Editing a minibinder against a Pseudomonas CdiI immunity protein

The starting design was a 70-residue minibinder that laid two helices against a CdiI immunity protein domain-containing protein from Pseudomonas.

Target sequence: MNQDYPELQQFLAGYFNQDWVDDHKSADGVINYFISDSSEETKTIVQRELDRLISTEKTEKELEDFLFSEMGCYYYYLNEWNDGRTWLKHVASALSNGNPKK

Starting binder: SKKEIEERIETLFFLIRDNIKTLADLQFMSKEDDGNEDIKRAYKETFEIGKALRAELAQAQAELAAVEAQ

Structure prediction before any mutation:
Amino acid sequence: MNQDYPELQQFLAGYFNQDWVDDHKSADGVINYFISDSSEETKTIVQRELDRLISTEKTEKELEDFLFSEMGCYYYYLNEWNDGRTWLKHVASALSNGNPKK
Amino acid sequence: SKKEIEERIETLFFLIRDNIKTLADLQFMSKEDDGNEDIKRAYKETFEIGKALRAELAQAQAELAAVEAQ
Repeated sequence: MNQDYPELQQFLAGYFNQDWVDDHKSADGVINYFISDSSEETKTIVQRELDRLISTEKTEKELEDFLFSEMGCYYYYLNEWNDGRTWLKHVASALSNGNPKK
Repeated sequence: SKKEIEERIETLFFLIRDNIKTLADLQFMSKEDDGNEDIKRAYKETFEIGKALRAELAQAQAELAAVEAQ
């Protein structure tokens, strides 16, 4: 359990788990499923934690170690994205579109 | 030593990243050659290796925490 990013960890480890490819055709499919499956409160917290992570001074190597080993994310984003920060910005954008402030 | 535990953790970080890349490569190969039992077996074996790596990481992190608590 990560004290600094608890809800982001639940999203990454739970939805991008080691079996995620059995249930989803793409990473965007996983993200969309999370958006449809989660409360507005959960999505808002995940979005806030994600923005905080994006804003850190972590290098790409540090992001890889963090995402793959600490967060338990099984999506190898480097096949589709230039770096982790760019993919994370894409996730944040998707959450913003699927979780408009009301 | 603390340094030796930290180096082992860094090695495990690399191996876990490599494991996840290999799973992604095998997923792609499986889509290109649907029904290939050799690819399915390799995926399952790589999956089990990943579980072992994460158990080793958890153990190494516990050892580091114990040393730092002294």

The binder's first helix supplied most of the interface, running from the target's charged Lys61, Glu64 and Asp65, across its aromatic Phe68, Tyr74 and Tyr76, to its Val21. The second helix reached target Phe68 and Tyr74, as well as a loop carrying Gln18 and Asp19.

All structures here were predicted, and the changes in binding were computed from them rather than measured. Each step edited binder residues in the reference, meaning the best design up to that point.

Step 1. Phe13→Gln and Arg17→Leu changed a ring that lay against target Asp65 and Ser69, and an arginine that touched target Phe68 and formed a salt bridge with Glu64. Predicted affinity fell, and the pair was dropped. Gln13 kept only Asp65, while Leu17 still met Glu64 and Phe68 but had no charge to offer. Binder Glu10 also lost its bridge to target Lys61, so weaker charge pairing was a plausible cause.

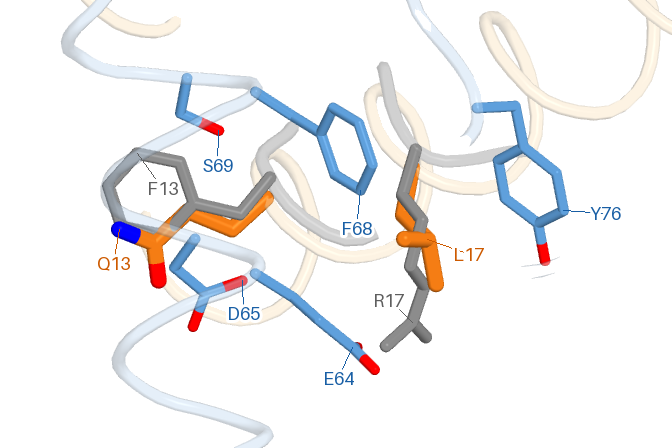
Arg17→Leu and Phe13→Gln, with old side chains in gray, new ones in orange, and target Glu64, Asp65, Phe68 and Ser69 in blue. The close-ups each come from a single predicted structure, whose polar contacts are dashed; a bond that most other predictions lack is treated as absent in the text.

Step 2. Tyr43→Phe and Leu57→Pro altered the second helix, where the tyrosine grazed target Gln18 and Val21 and the leucine grazed Ser69. A steep fall in predicted affinity left the reference unchanged. Neither new residue held a steady contact. Proline lacks the backbone hydrogen that a helix relies on and may have distorted the fold, though its effect was not isolated.

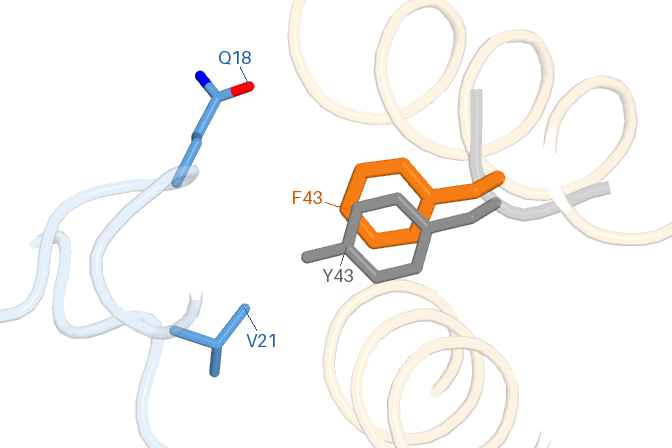
Tyr43→Phe beside target Gln18 and Val21.

Step 3. Leu23→Trp replaced a side chain resting on target Tyr74, and Lys31→Gln one that just reached target Lys25. Predicted affinity went down, and neither was kept. Trp23 lay against target Gln18 and hydrogen-bonded to its backbone, while Gln31 had no lasting partner. The new bond perhaps failed to make up for leaving Tyr74.

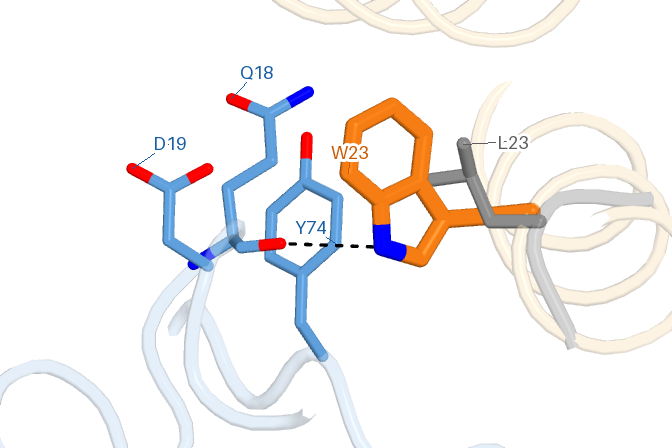
Leu23→Trp with target Gln18, Asp19 and Tyr74.

Step 4. Ile16→Phe enlarged a residue that sat against target Phe68. Predicted affinity fell sharply, so isoleucine stayed. The ring touched both Phe68 and Tyr74, and binder Leu57 settled against target Ser69. These added contacts did not explain the loss, although a rigid ring might have strained the packing nearby.

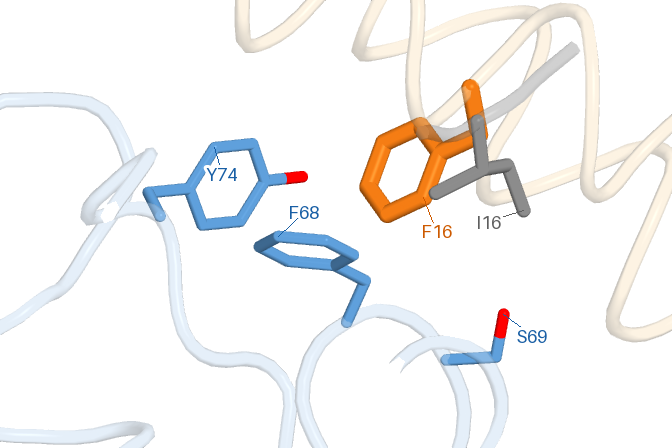
Ile16→Phe near target Phe68, Ser69 and Tyr74.

Step 5. Phe13→Tyr added a hydroxyl to the ring over target Asp65 and Ser69, while Ile20→Met changed the residue nestled among target Phe68, Tyr74 and Tyr76. The pair lowered predicted affinity and was set aside. Both new residues kept the old partners, but binder Arg17 left Phe68, bridged to Asp65 and came near the like charge of target Lys61. That rearrangement may have been the cost.

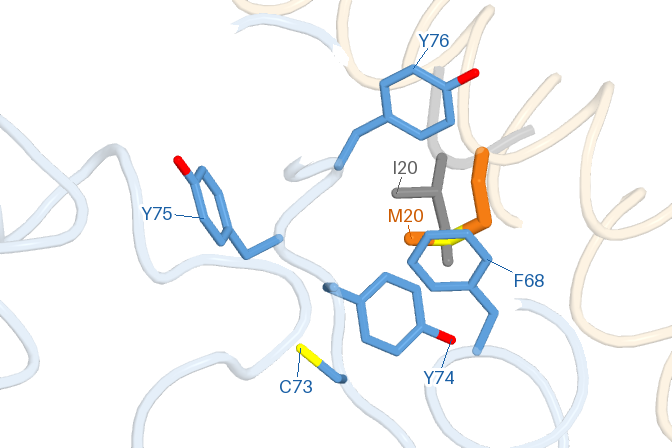
Ile20→Met among target Phe68, Tyr74 and Tyr76.

Step 6. Ile20→Val trimmed a carbon from the side chain facing target Phe68, Tyr74 and Tyr76. Predicted affinity held about level, and the reference stood. Valine reached the same rings, and binder Ile16 picked up target Ser69. The site apparently tolerated a smaller residue with similar branching.

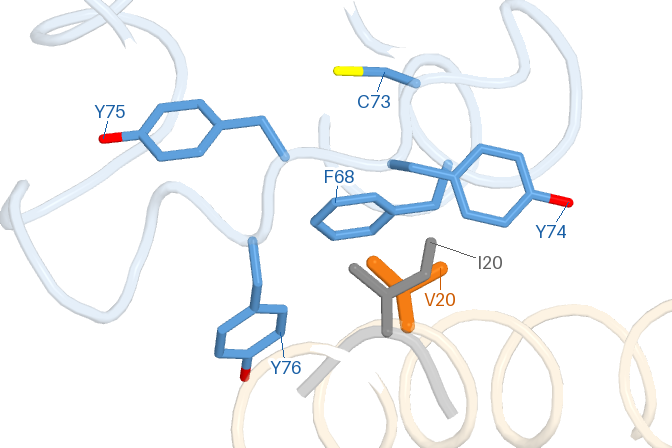
Ile20→Val facing target Phe68, Tyr74 and Tyr76.

Step 7. Tyr43→Ile and Leu57→Tyr replaced residues in faint contact with the target, the former at Gln18 and Val21 and the latter at Ser69. Predicted affinity dropped a long way, and both were discarded. Ile43 made no stable contact, while Tyr57 lay on target Asp65 and Ser69 and hydrogen-bonded to the aspartate. Binder Phe13 lost Ser69 and Arg17 lost its packing against target Glu64, suggesting that the bulky tyrosine crowded the first helix.

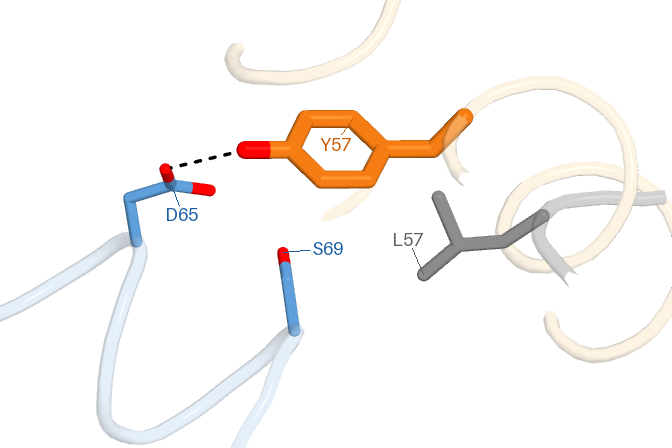
Leu57→Tyr beside target Asp65 and Ser69.

Step 8. Lys21→Ile exchanged a long, charged side chain lying along target Tyr76 for a short, branched one. The fall in predicted affinity was large, and lysine remained. Ile21 still touched Tyr76, and binder Ile16 and Tyr43 even gained contacts, so the interface offered no clear explanation. Lysine's charge may have mattered against this acidic target.

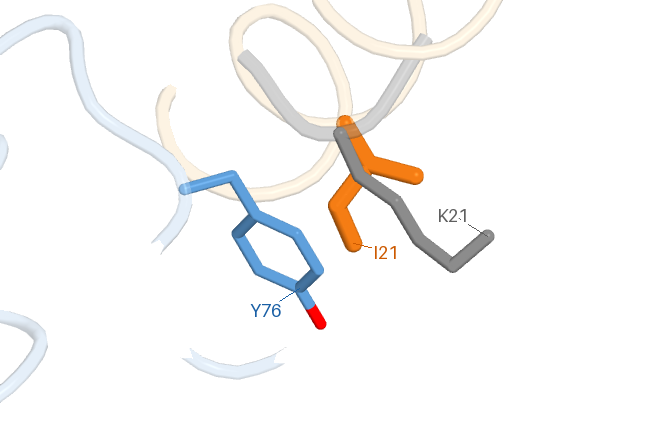
Lys21→Ile next to target Tyr76.

Step 9. Phe47→Lys put a positive charge where a ring had leaned on target Gln18 and Asp19. Predicted affinity rose, and this variant became the reference. Lys47 stayed against Gln18, hydrogen-bonded to it through its own backbone, and formed a salt bridge with Asp19. This polar, acidic loop probably suited a complementary charge better than a hydrophobic ring.

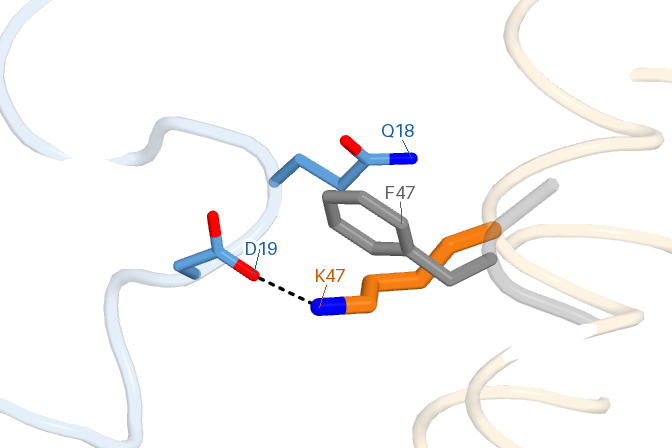
Phe47→Lys with target Gln18 and Asp19.

Step 10. Ile20→Phe enlarged the residue amid target Phe68, Tyr74 and Tyr76, and Gln27→Met replaced one touching target Val21. Predicted affinity fell heavily, and neither edit went forward. The binder could no longer be placed reliably on the target, leaving no contacts to interpret. Too much bulk at position 20 or the missing amide at 27 could have been responsible.

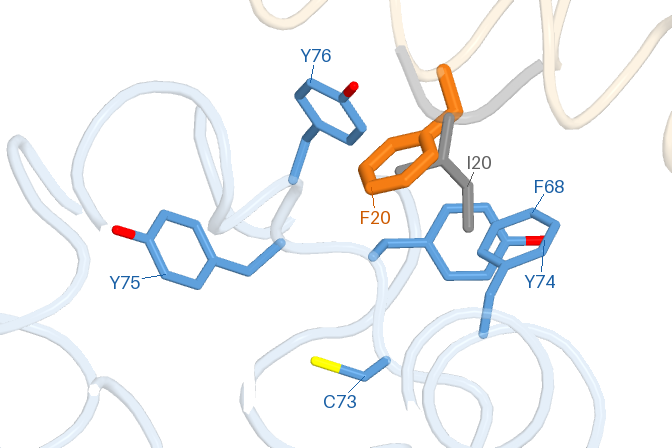
Ile20→Phe with target Phe68, Tyr74 and Tyr76.

Step 11. Ile20→Val and Gln27→Ile changed the same residues, which met the target's aromatic patch and Val21 respectively. Predicted affinity sank far below that of the reference, which was retained. The position of the binder was again uncertain. Since valine alone had made little difference in step 6, albeit before Lys47 was present, suspicion fell on swapping polar Gln27 for a branched hydrophobic residue.

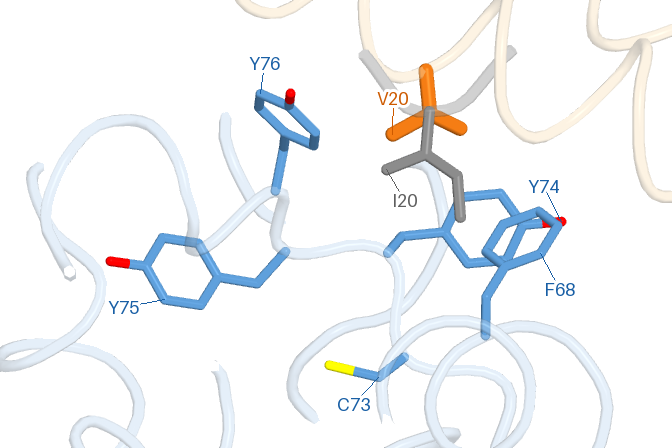
Ile20→Val near target Phe68, Tyr74 and Tyr76.

Step 12. Ala24→Gln lengthened a small residue that only brushed target Tyr76 and Asn79. Predicted affinity fell steeply, and the reference did not change. Gln24 reached target Trp20, Tyr75 and Tyr76, hydrogen-bonding to the Tyr76 backbone, and the whole binder shifted. Its Asp25 gained a bond to target Asn79, but its Glu10 and Phe13 parted from target Lys61 and Asp65. A local gain may have been paid for farther along the helix.

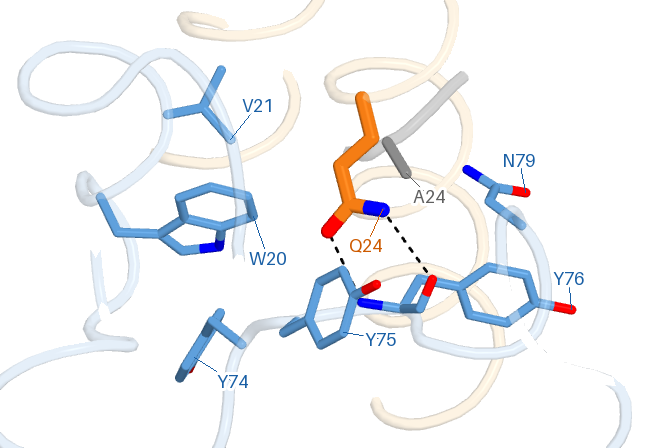
Ala24→Gln among target Trp20, Tyr75, Tyr76 and Asn79.

Step 13. Ile20→Phe, at the contact with target Phe68, Tyr74 and Tyr76, came with Lys31→Leu, at a glancing contact with target Lys25. A large drop in predicted affinity ruled the pair out. No dependable binding arrangement emerged. Phe20 was common to this step and step 10, which suggested, without isolating it, that the ring was too big.

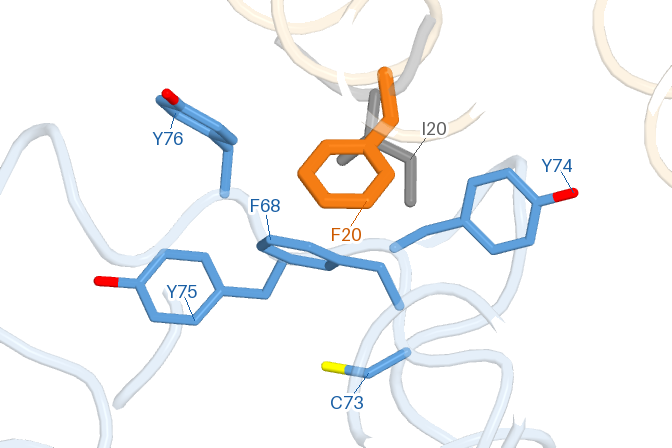
Ile20→Phe, overlaid on the reference's pose, with target Phe68, Tyr74 and Tyr76.

Step 14. Phe13→Lys replaced the ring against target Asp65 and Ser69, and Lys51→Asp reversed a charge that skimmed target Gln18. Predicted affinity went up, and both edits joined Lys47 in the reference. Lys13 lay against Asp65, Asp51 remained at the fringe of Gln18, and binder Tyr43 gained a hydrogen bond to target Asp19. Lysine plausibly suited its acidic surroundings, but it formed no salt bridge, and the credit belonged to the pair.

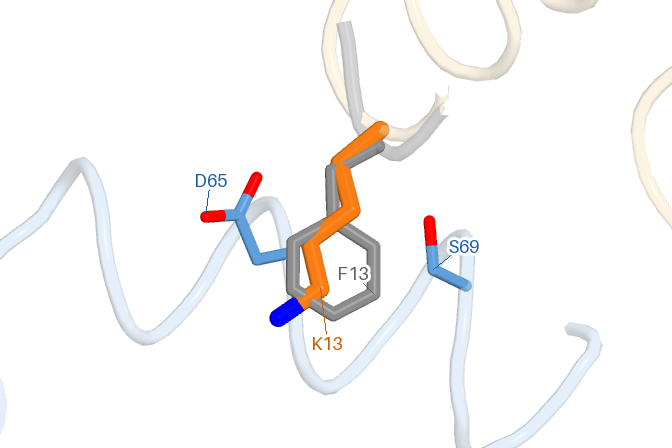
Phe13→Lys beside target Asp65 and Ser69.

Step 15. Ala24→Ile and Arg54→Leu came together. The alanine lightly touched target Tyr76 and Asn79, while the arginine lay on target Tyr74 and hydrogen-bonded to it and to the Phe68 backbone. Predicted affinity fell markedly, and neither was adopted. Ile24 met target Trp20, but Leu54 scarcely reached Tyr74, and binder Ile16 came away from Phe68. Losing arginine's reach and hydrogen bonds likely contributed.

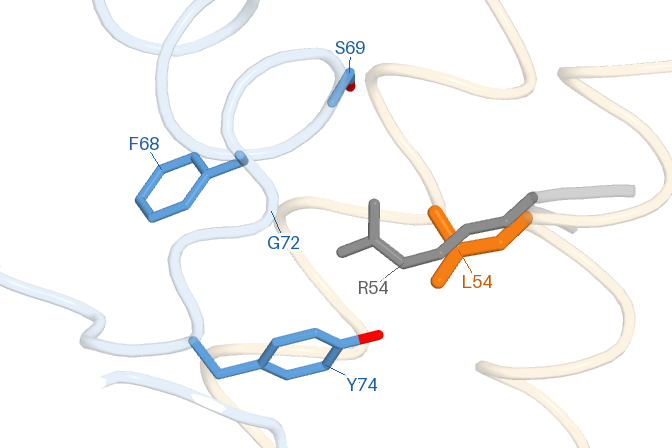
Arg54→Leu with target Phe68, Ser69, Gly72 and Tyr74.

Step 16. Ala24→Gln was combined with Tyr43→Ile. The alanine sat at the edge of target Tyr76 and Asn79, and the tyrosine now hydrogen-bonded to target Asp19 and the Gln18 backbone. Predicted affinity rose, and both edits were kept. Gln24 lay against target Trp20 and Tyr76 and bonded to the latter's backbone, while Ile43 had no steady partner. Binder Arg17 reached Tyr76, and binder Lys21 and Asp25 bonded to Asn79, although Ile16 lost target Phe68. Unlike in step 12, the salt bridge from binder Glu10 survived. The smaller residue at 43, or the edits from step 14, may have let glutamine fit without displacing the binder.

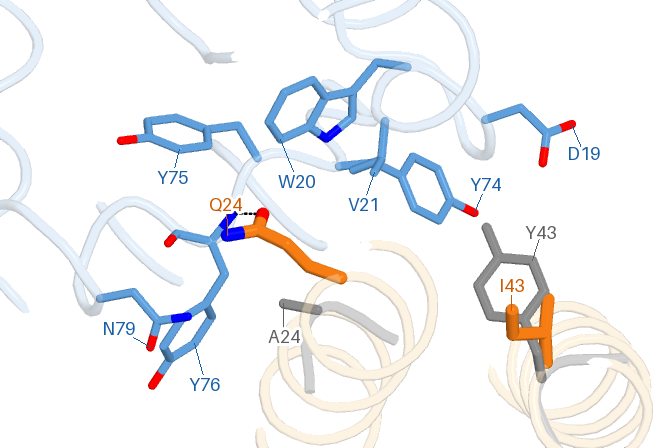
Ala24→Gln and Tyr43→Ile with target Asp19, Trp20, Tyr76 and Asn79.

That variant was the best overall, with a predicted affinity far above the start. It carried Phe13→Lys, Ala24→Gln, Tyr43→Ile, Phe47→Lys and Lys51→Asp, and its interface was modelled with confidence.

Final binder: SKKEIEERIETLKFLIRDNIKTLQDLQFMSKEDDGNEDIKRAIKETKEIGDALRAELAQAQAELAAVEAQ

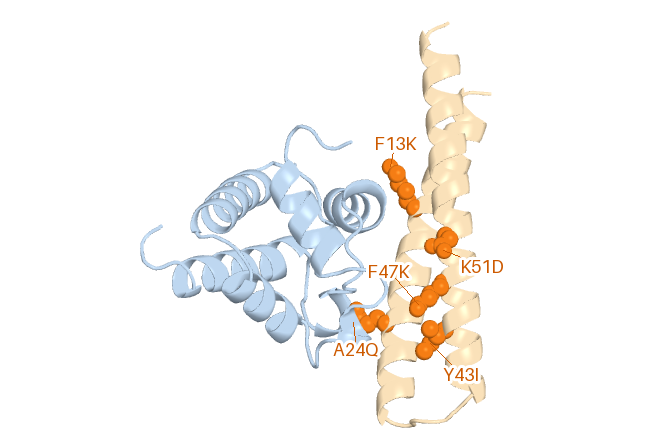
The whole final complex, with the target in pale blue, the binder in pale orange, and side chains that differ from the start as orange spheres.

At the center of the interface, the predictions favored modest aliphatic side chains against the target's aromatic patch: isoleucine or valine at binder position 20, among Phe68, Tyr74 and Tyr76, and leucine at 23, on Tyr74. Around these they favored long, positive residues. Binder Lys47, paired with target Asp19, was the only gain traced to a single edit. Binder Arg17 bridged to target Glu64, Lys13 lay by target Asp65, Lys21 ran along target Tyr76, and Arg54 bonded to target Tyr74 and the Phe68 backbone.

Polar residues completed the preferred interface. In the final model, binder Gln27 and Lys31 hydrogen-bonded along the target's Gln18 to His24 stretch, next to binder Phe28 on target Trp20 and Val21, and Asp25 bonded to target Asn79. Glutamine at 24 was favored only in the company of Ile43, Lys13 and Asp51. The predictions argued directly against phenylalanine at 16 and isoleucine at 21. On the weaker evidence of paired edits, they also argued against large rings at 20, 23 or 57, hydrophobic replacements for Arg17, Gln27 or Arg54, and proline within the second helix.